An exposed patch of aliphatic side chains with carboxylates and a lysine beside it sets a binder a mixed problem: it must cover the nonpolar surface without leaving the nearby polar groups stripped of water and unpaired. Here that patch lies on an HPr domain-containing protein from Spirochaetota, and the binder is a nanobody (VHH).

The target sequence, which may be one domain of the protein, is: MKKVNKKVRIGHSHGIHIRIAQEIVKASQQFTSEITLLKPFQPDEPINAGAILDLMTAGIGFNEEVEIICIGEDADKAIKTIEYILISNFDKNG

The starting nanobody is: QVQLQESGGGLVQAGGSLRLSCAASGNSDIFRVMGWYRQAPGKEREFVAAIKNGGTAVYADSVKGRFTISRDNAKNTVYLQMNSLKPEDTAVYYCASSNTNYWGQGTQVTVSS

Predicted complex (target, then binder):
């Protein structure tokens, strides 16, 4: 079973609010891999990227470093998709 | 494996109050995060509120100051106190938890003028 991980910084100016959380969950459902986010210095507080309520209560802010961890047969594709969403800024005009 | 049962919906006049309950049961001993979504006819499902087992709560902007989410960990139950209800709060309210992504039958809330 493949395991891949990558640290990224959140690009969204208002952090992970409801619309961004919905995009993450929607993307996570395309994959069979387990997708987890970890905040820095909080290894015992995994965030299930497929669970909207986990994302909404995690308090992930702009420019915060987050580790993406994907485990499964499609982990390589899953991590690229989740990274793209996290580093983007859908709040920005133009 | 996990069952969520919503209750407490009904018909109420604008300005009124309702309290929704969601009882969690099944083999899961821990509901780390529980919360509420709602869906009005012809509209997309929207997030309403969520609460962690430690008590931290998050609300959609449209309900802040009017709705309060709470939980009783001993009963595995989450509550949504809805005050100052408006016709635009009319929707089916669904309970959810982080462990299931389950959307049960929901409970209808109808707010009349």
């Amino acid at each position: 079973m493949k395991k891949v991980n990558k640290k990224v910084r959140i690009g969204h100016s208002h952090g992970i609010h409801i619309r961004i959380a919905q995009e993450i969950v929607k993307a996570s459902q395309q994959f069979t891999s387990e997708i987890t986010l970890l905040k820095p210095f909080q290894p015992d507080e995994p965030i299930n990227a497929g669970a909207i309520l986990d994302l909404m209560t995690a308090g992930i802010g702009f420019n915060e470093e987050v580790e993406i961890i994907c485990i499964g047969e499609d982990a390589d594709k899953a991590i690229k998709t989740i990274e793209y969403i996290l580093i983007s800024n859908f709040d920005k005009n133009g | 494996q996990v069952q969520l049962q919503e209750s407490g919906g009904g018909l109420v006049q604008a300005g009124g109050s309702l309290r929704l309950s969601c009882a969690a049961s099944g083999n899961s001993d821990i509901f780390r995060v529980m919360g509420w979504y709602r869906q009005a006819p012809g509209k997309e499902r929207e997030f309403v509120a969520a609460i962690k087992n430690g008590g931290t709560a998050v609300y959609a902007d449209s309900v802040k100051g009017r709705f309060t989410i709470s939980r009783d960990n001993a009963k595995n139950t989450v509550y949504l106190q809805m005050n100052s209800l408006k016709p635009e709060d009319t929707a089916v309210y669904y309970c959810a938890s982080s462990n299931t992504n389950y959307w049960g039958q929901g409970t209808q809330v109808t707010v009349s003028s």

Every structure and every effect on binding is computed rather than measured, and reflects how a predictive model judges the interface. Each variant is built on the template, meaning the best design so far, and all substitutions are in the nanobody. Numbering runs sequentially along each chain and follows no antibody scheme.

The first variant carries N101G in CDR3. The starting design has no reliable placement on the target, so N101 has no known partners. Next to the template, the N101G variant is predicted to bind worse. It cannot be placed with confidence either, which leaves the cost of removing the amide side chain unexplained.

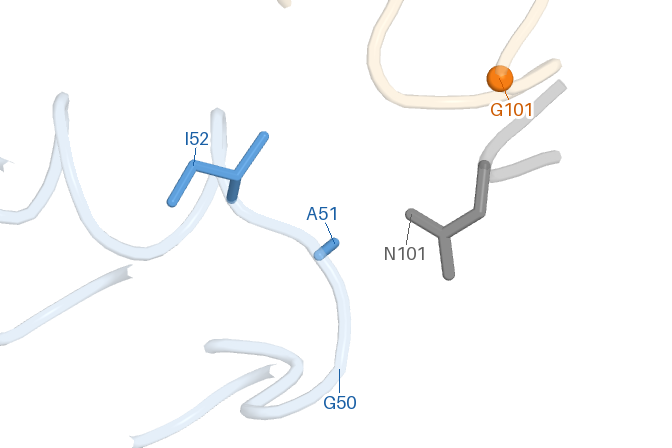
N101G is shown with target G50, A51 and I52, with the old side chain in gray, the new one in orange and the target's residues in blue. The close-ups each come from a single predicted structure, whose polar contacts are dashed; the text follows the consensus of the predictions, so the two can differ.

R32P in CDR1 comes together with N101Q in CDR3, and neither original residue has contacts that can be assigned. Scoring against the target places the pair below the template. The pose stays uncertain. Proline removes a charge and restricts the backbone, while glutamine lengthens an amide side chain, and either could be responsible.

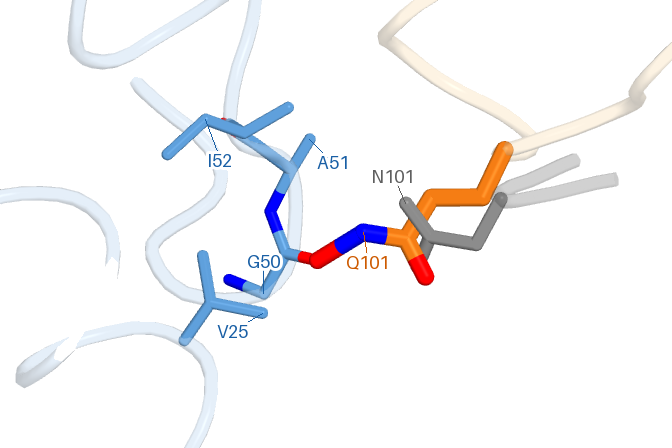
N101Q is shown with target V25, G50, A51 and I52.

V33Y in CDR1 and S98K in CDR3 enlarge two small residues whose partners are likewise unknown. With these substitutions, predicted binding suffers. No dependable pose emerges, so the effects of the aromatic ring and the added positive charge cannot be separated.

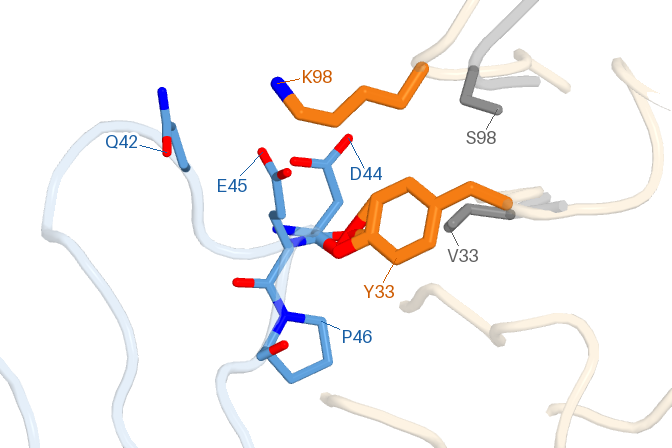
V33Y and S98K are shown with target Q42, D44, E45 and P46, with the old binder laid onto the new pose.

A50T puts a branched, hydroxyl-bearing residue in CDR2, replacing an alanine with no established contacts. It makes modelled binding weaker. The nanobody still has no settled position, so there are no contacts to say why.

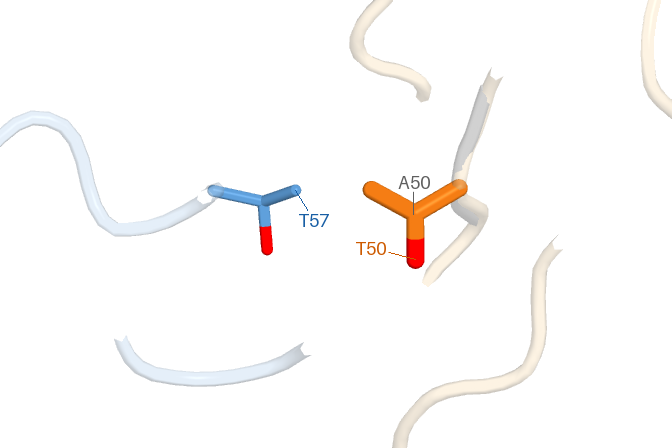
A50T is shown with target T57, with the old binder laid onto the new pose.

V33M exchanges the CDR1 valine, whose surroundings at the interface remain undefined, for a longer and more flexible nonpolar side chain. The substitution is a predicted loss for binding. The pose is again unresolved, although the result suggests that extra hydrophobic reach is of little use here.

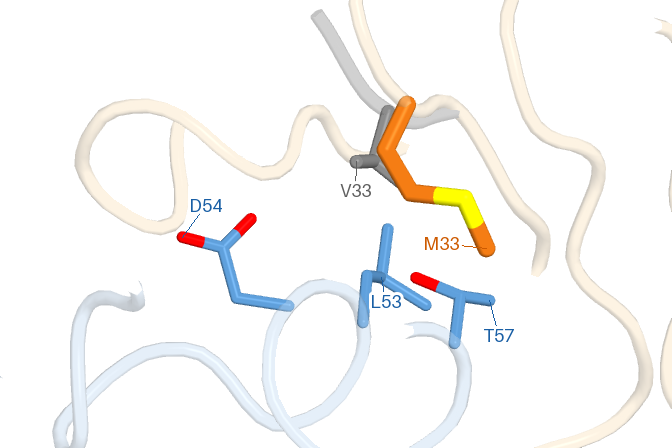
V33M is shown with target L53, D54 and T57.

V33Y now replaces the same valine with no accompanying change. Compared with the template, this variant is expected to bind worse. Its placement is unreliable too, but it shows that tyrosine is unfavorable even without S98K. The starting design remains the template.

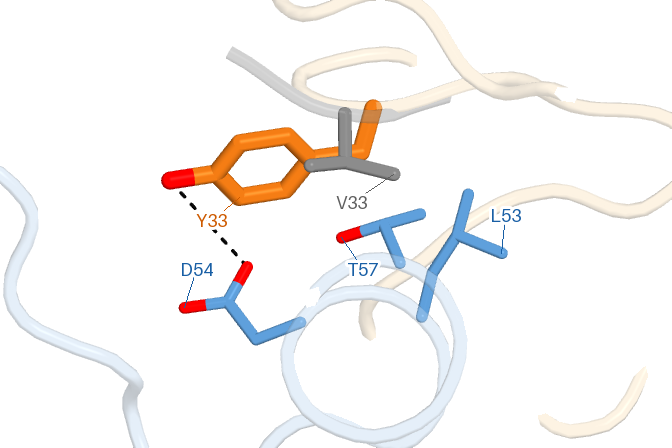
V33Y is shown with target L53, D54 and T57.

V33S trades that valine, still without known partners, for a small polar residue. Scoring places V33S above the template, and the nanobody now takes a defined pose. S33 rests against target L53 and hydrogen-bonds to target D54 and T57. A short side chain with a hydroxyl probably suits this boundary between nonpolar and polar surface. Valine and methionine cannot offer those bonds, and tyrosine holds its hydroxyl much farther from the backbone. V33S is carried forward.

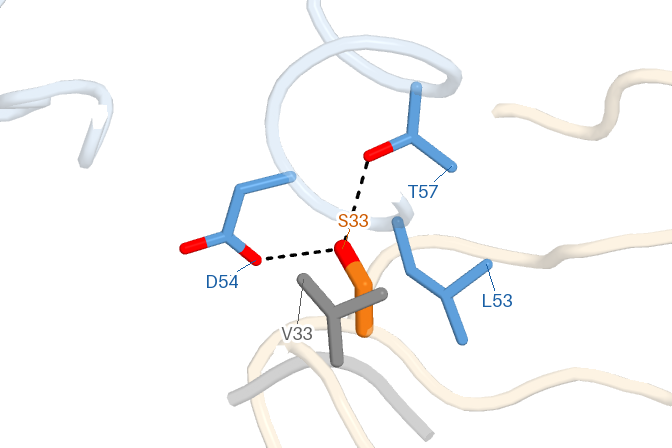
V33S is shown with target L53, D54 and T57.

A50M lengthens the CDR2 alanine, which in this pose just grazes target L53 and T57. Here computed binding suffers badly, and the defined pose disappears. A light contact need not mean there is room to fill. Since threonine also fares worse at this position, the likely reading is that the space suits only a very small side chain.

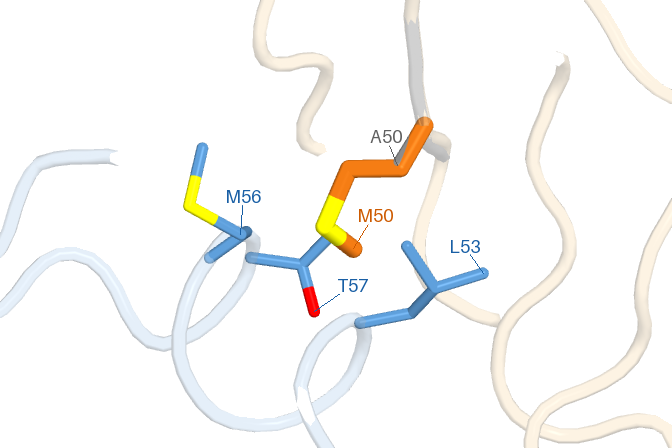
A50M is shown with target L53, M56 and T57, with the variant laid onto the earlier design's pose.

R32W replaces the CDR1 arginine that forms a salt bridge with target D54. It makes predicted binding much weaker, and the complex can no longer be modelled with confidence. Tryptophan cannot balance the carboxylate's charge, and its rigid ring may fit poorly where a flexible chain lay. The earlier variant containing R32P also lacks this charge, though its second substitution clouds the comparison.

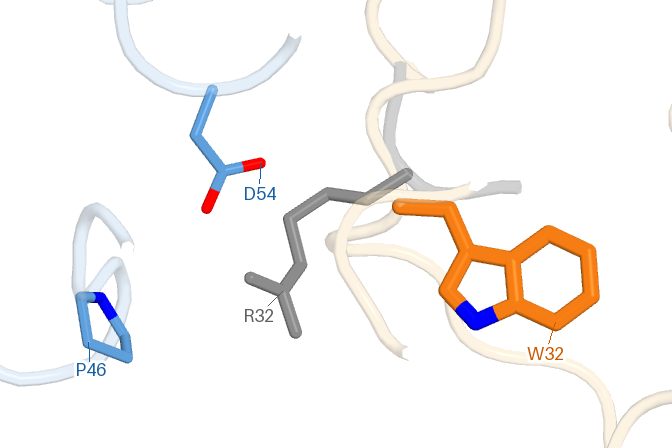
R32W is shown with target P46 and D54.

I51R puts a charge in place of a CDR2 isoleucine that only brushes target T57. This is a loss for modelled binding, and R51 has no trustworthy contacts because the pose becomes uncertain. In nanobodies this isoleucine usually points into the domain, so arginine may disturb the support beneath CDR2.

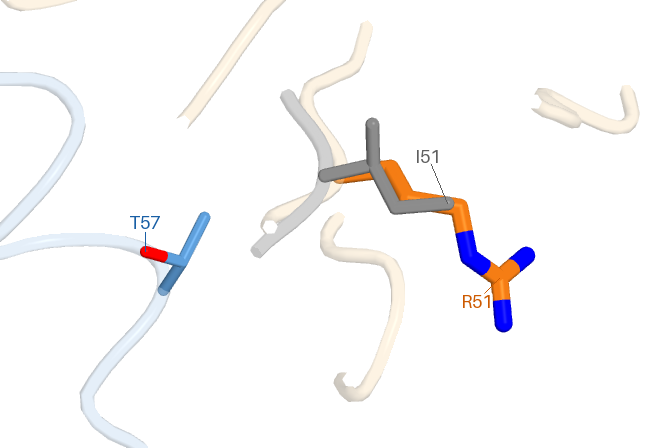
I51R is shown with target T57.

K52R changes the CDR2 lysine that pairs with target E45 and lies against target T57. Next to the template, the K52R variant is predicted to bind far better. R52 forms its salt bridge with target D54 instead, hydrogen-bonds to the backbone of target P46 and D54, and adds a hydrogen bond to T57 while still lying against it. Elsewhere, binder A50 settles onto target L53, and binder S98 gives up a hydrogen bond to D54.

The charge is unchanged, so the gain probably comes from geometry. A flat guanidinium group spreads its donors widely enough to tie the target's loop and helix together, which the single amine of lysine cannot easily do. K52R joins V33S in the template.

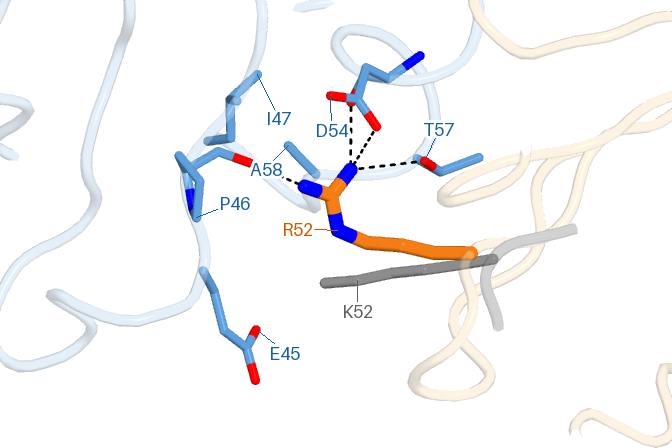
K52R is shown with target E45, P46, I47, D54, T57 and A58.

R52Y puts an aromatic ring in place of that arginine, which engages target P46, D54 and T57. Scoring puts the variant far below the template. Y52 still leans on T57 and hydrogen-bonds to target E45, but the arginine's polar network is gone. Binder R32 picks up the P46 backbone and packs against D54, and the binder's S33 backbone also bonds to D54. These adjustments apparently cannot replace a guanidinium at position 52.

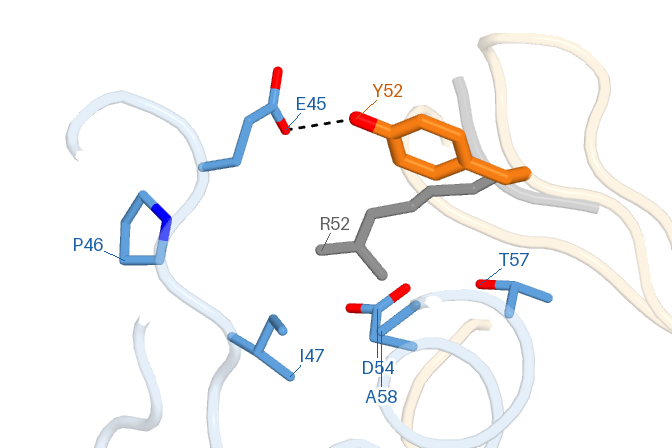
R52Y is shown with target E45, P46, I47, D54, T57 and A58.

A96W enlarges an alanine at the base of CDR3 that makes only slight contact with target L53. With tryptophan here, predicted binding suffers greatly. W96 does cover target I52 and L53, but the binder's framework residues Y37 and F47 lose their packing against L53. Binder S98 loses its main-chain pairing with I52, while gaining contact with target A51 and other hydrogen bonds to the I52 and L53 backbone. The ring seems to make its contacts by displacing better ones.

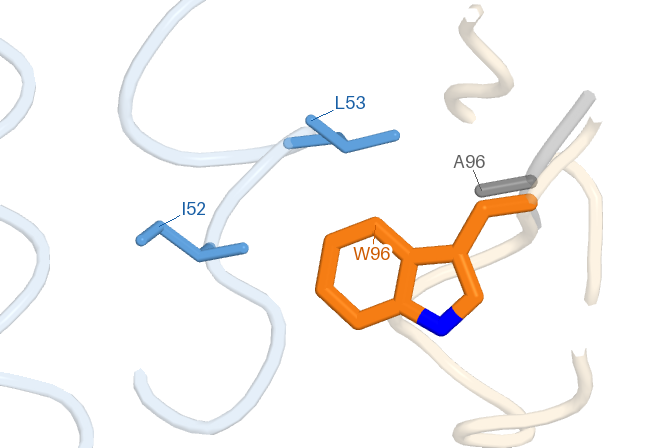
A96W is shown with target I52 and L53.

A96H places a smaller, more polar ring at the same alanine on the edge of target L53. It makes computed binding much weaker. H96 sits against L53, binder S33 gains contact with target D54, and binder S98 meets target A51. However, S98 loses its main-chain pairing with target I52 and L53, bonding to the L53 backbone in another way. Both rings disrupt this pairing, which suggests that position 96 must stay small for CDR3 to lie properly.

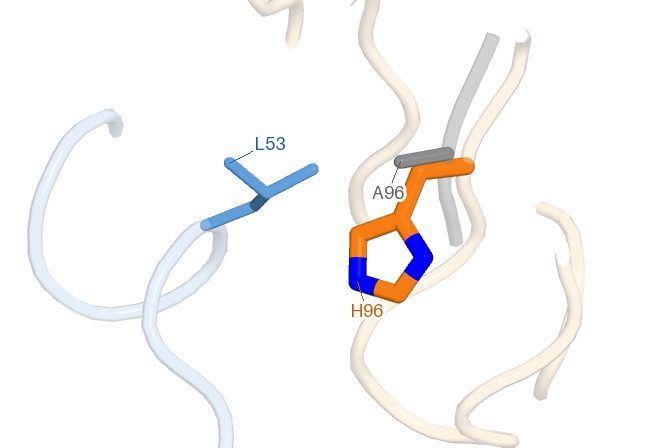
A96H is shown with target L53.

S97T adds a methyl group to a CDR3 serine that scarcely reaches target L53. It is a large predicted loss for binding. T97 touches L53 just as lightly, but neighboring S98 exchanges its main-chain bonds with target I52 and L53 for a hydrogen bond to target D54, and binder V58 comes away from target T57. Branching close to the backbone probably alters the shape of the loop.

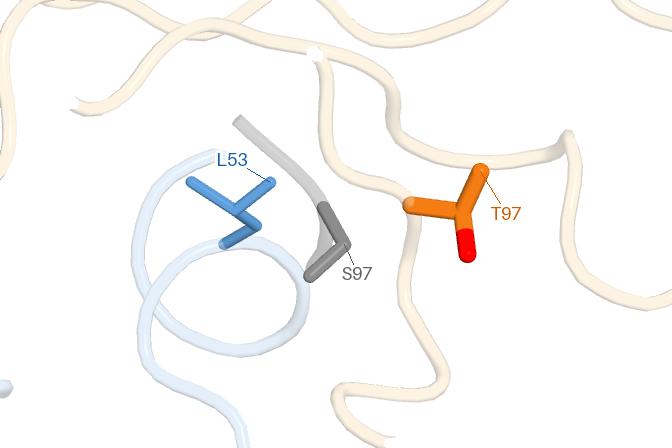
S97T is shown with target L53.

S98K alters the CDR3 serine whose main chain pairs with that of target I52 and L53. Set beside the template, this variant is expected to bind far worse. K98 keeps the bond to L53 but loses the one to I52. Binder A50 also lifts off L53, and binder N99 off target A51. Even where the backbone makes the bonds, a long side chain can apparently prevent the close approach they need.

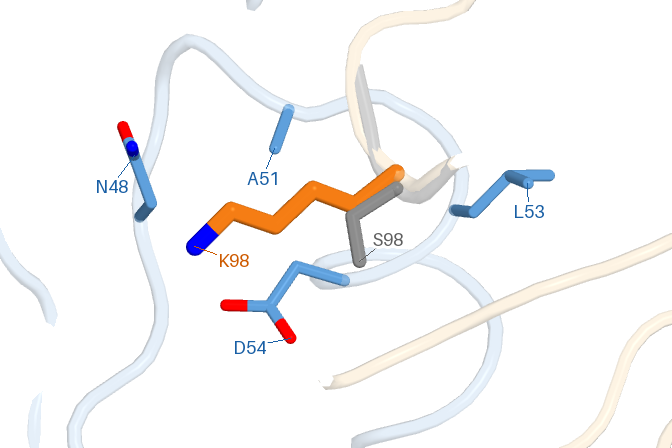
S98K is shown with target N48, A51, L53 and D54.

T56R in CDR2 and T100L in CDR3 replace two threonines with marginal contacts, the first with target T57 and the second with target I52 and L53. Scoring places the pair above the template. R56 lies along target T57, A58 and G59, although this brings it near the like charge of target K39. L100 packs against I52 and L53, while binder Y37 loses its contact with L53.

Leucine is a natural match for those aliphatic residues, and the long arginine side chain may cover enough surface to offset some repulsion. Neither substitution is tested alone, so the credit cannot be divided. Both enter the template.

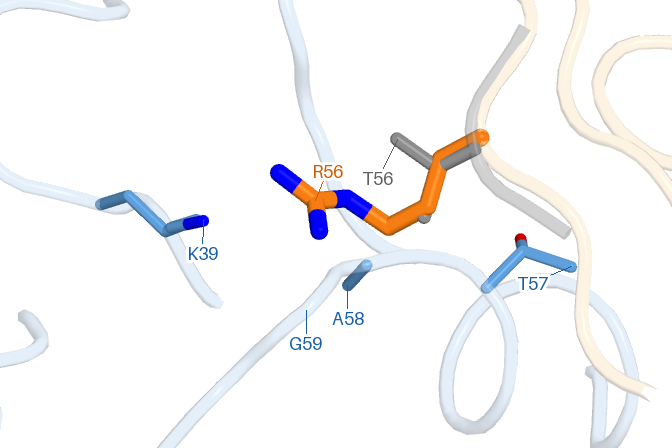
T56R is shown with target K39, T57, A58 and G59.

N99D gives a negative charge to the CDR3 position where asparagine rests on target A51. In this case, predicted binding is essentially unaffected. D99 keeps the same contact, which probably depends more on the similar shape of the two side chains than on charge. The template retains N99.

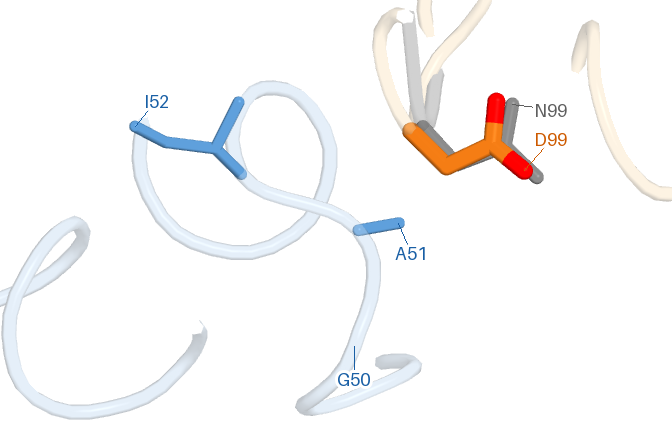
N99D is shown with target G50, A51 and I52.

N53H changes an asparagine in the binder's CDR2 that has no persistent contact with the target. It makes modelled binding little different, and H53 finds no steady partner either. Binder R32 trades its salt bridge with target D54 for packing against target P46. That bridge may matter less now that binder R52 also pairs with D54. The template keeps N53.

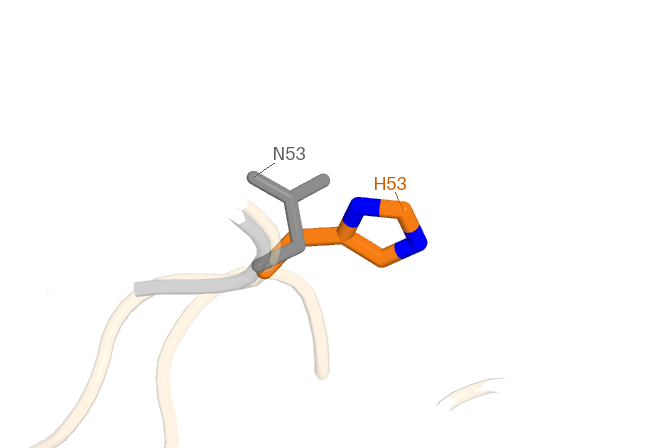
N53H is shown with no target residue close enough to be drawn.

The best design overall carries V33S, K52R, T56R and T100L. It has a confidently modelled interface and is predicted to bind far better than the starting nanobody. Its sequence is: QVQLQESGGGLVQAGGSLRLSCAASGNSDIFRSMGWYRQAPGKEREFVAAIRNGGRAVYADSVKGRFTISRDNAKNTVYLQMNSLKPEDTAVYYCASSNLNYWGQGTQVTVSS

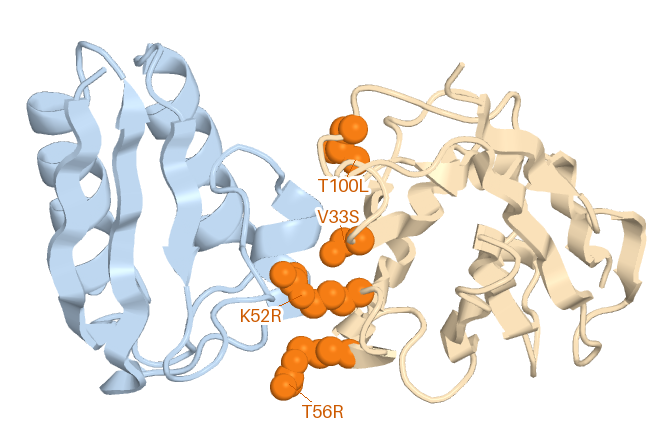
The whole final complex is shown with the target in pale blue, the binder in pale orange and the side chains that differ from the start as orange spheres.

Against this target, the predictions favor a binder that meets target D54 and T57 with well-placed polar groups. That means a small hydroxyl-bearing residue at binder position 33 and arginine at 52, where it also reaches the backbone of target P46 and does far better than lysine or tyrosine. Arginine is worth keeping at 32 as well, though its salt bridge appears dispensable once R52 is present.

The nonpolar surface is best covered by binder F47 against target I18, L53 and M56, binder V58 against target M56 and T57, and the small binder A50 against L53. In CDR3, the predictions favor serine at 98 with its main chain paired to target I52 and L53. Arginine at binder 56 and leucine at 100 extend the packing and are favored as a pair, while positions 53 and 99 tolerate the substitutions tried.

The changes to avoid are larger side chains at binder positions 33, 50, 96 and 98, branching at 97, arginine at 51, and an aromatic ring in place of arginine at 32 or 52. In these models, new packing does not pay when it comes at the expense of the main-chain pairing between CDR3 and the target.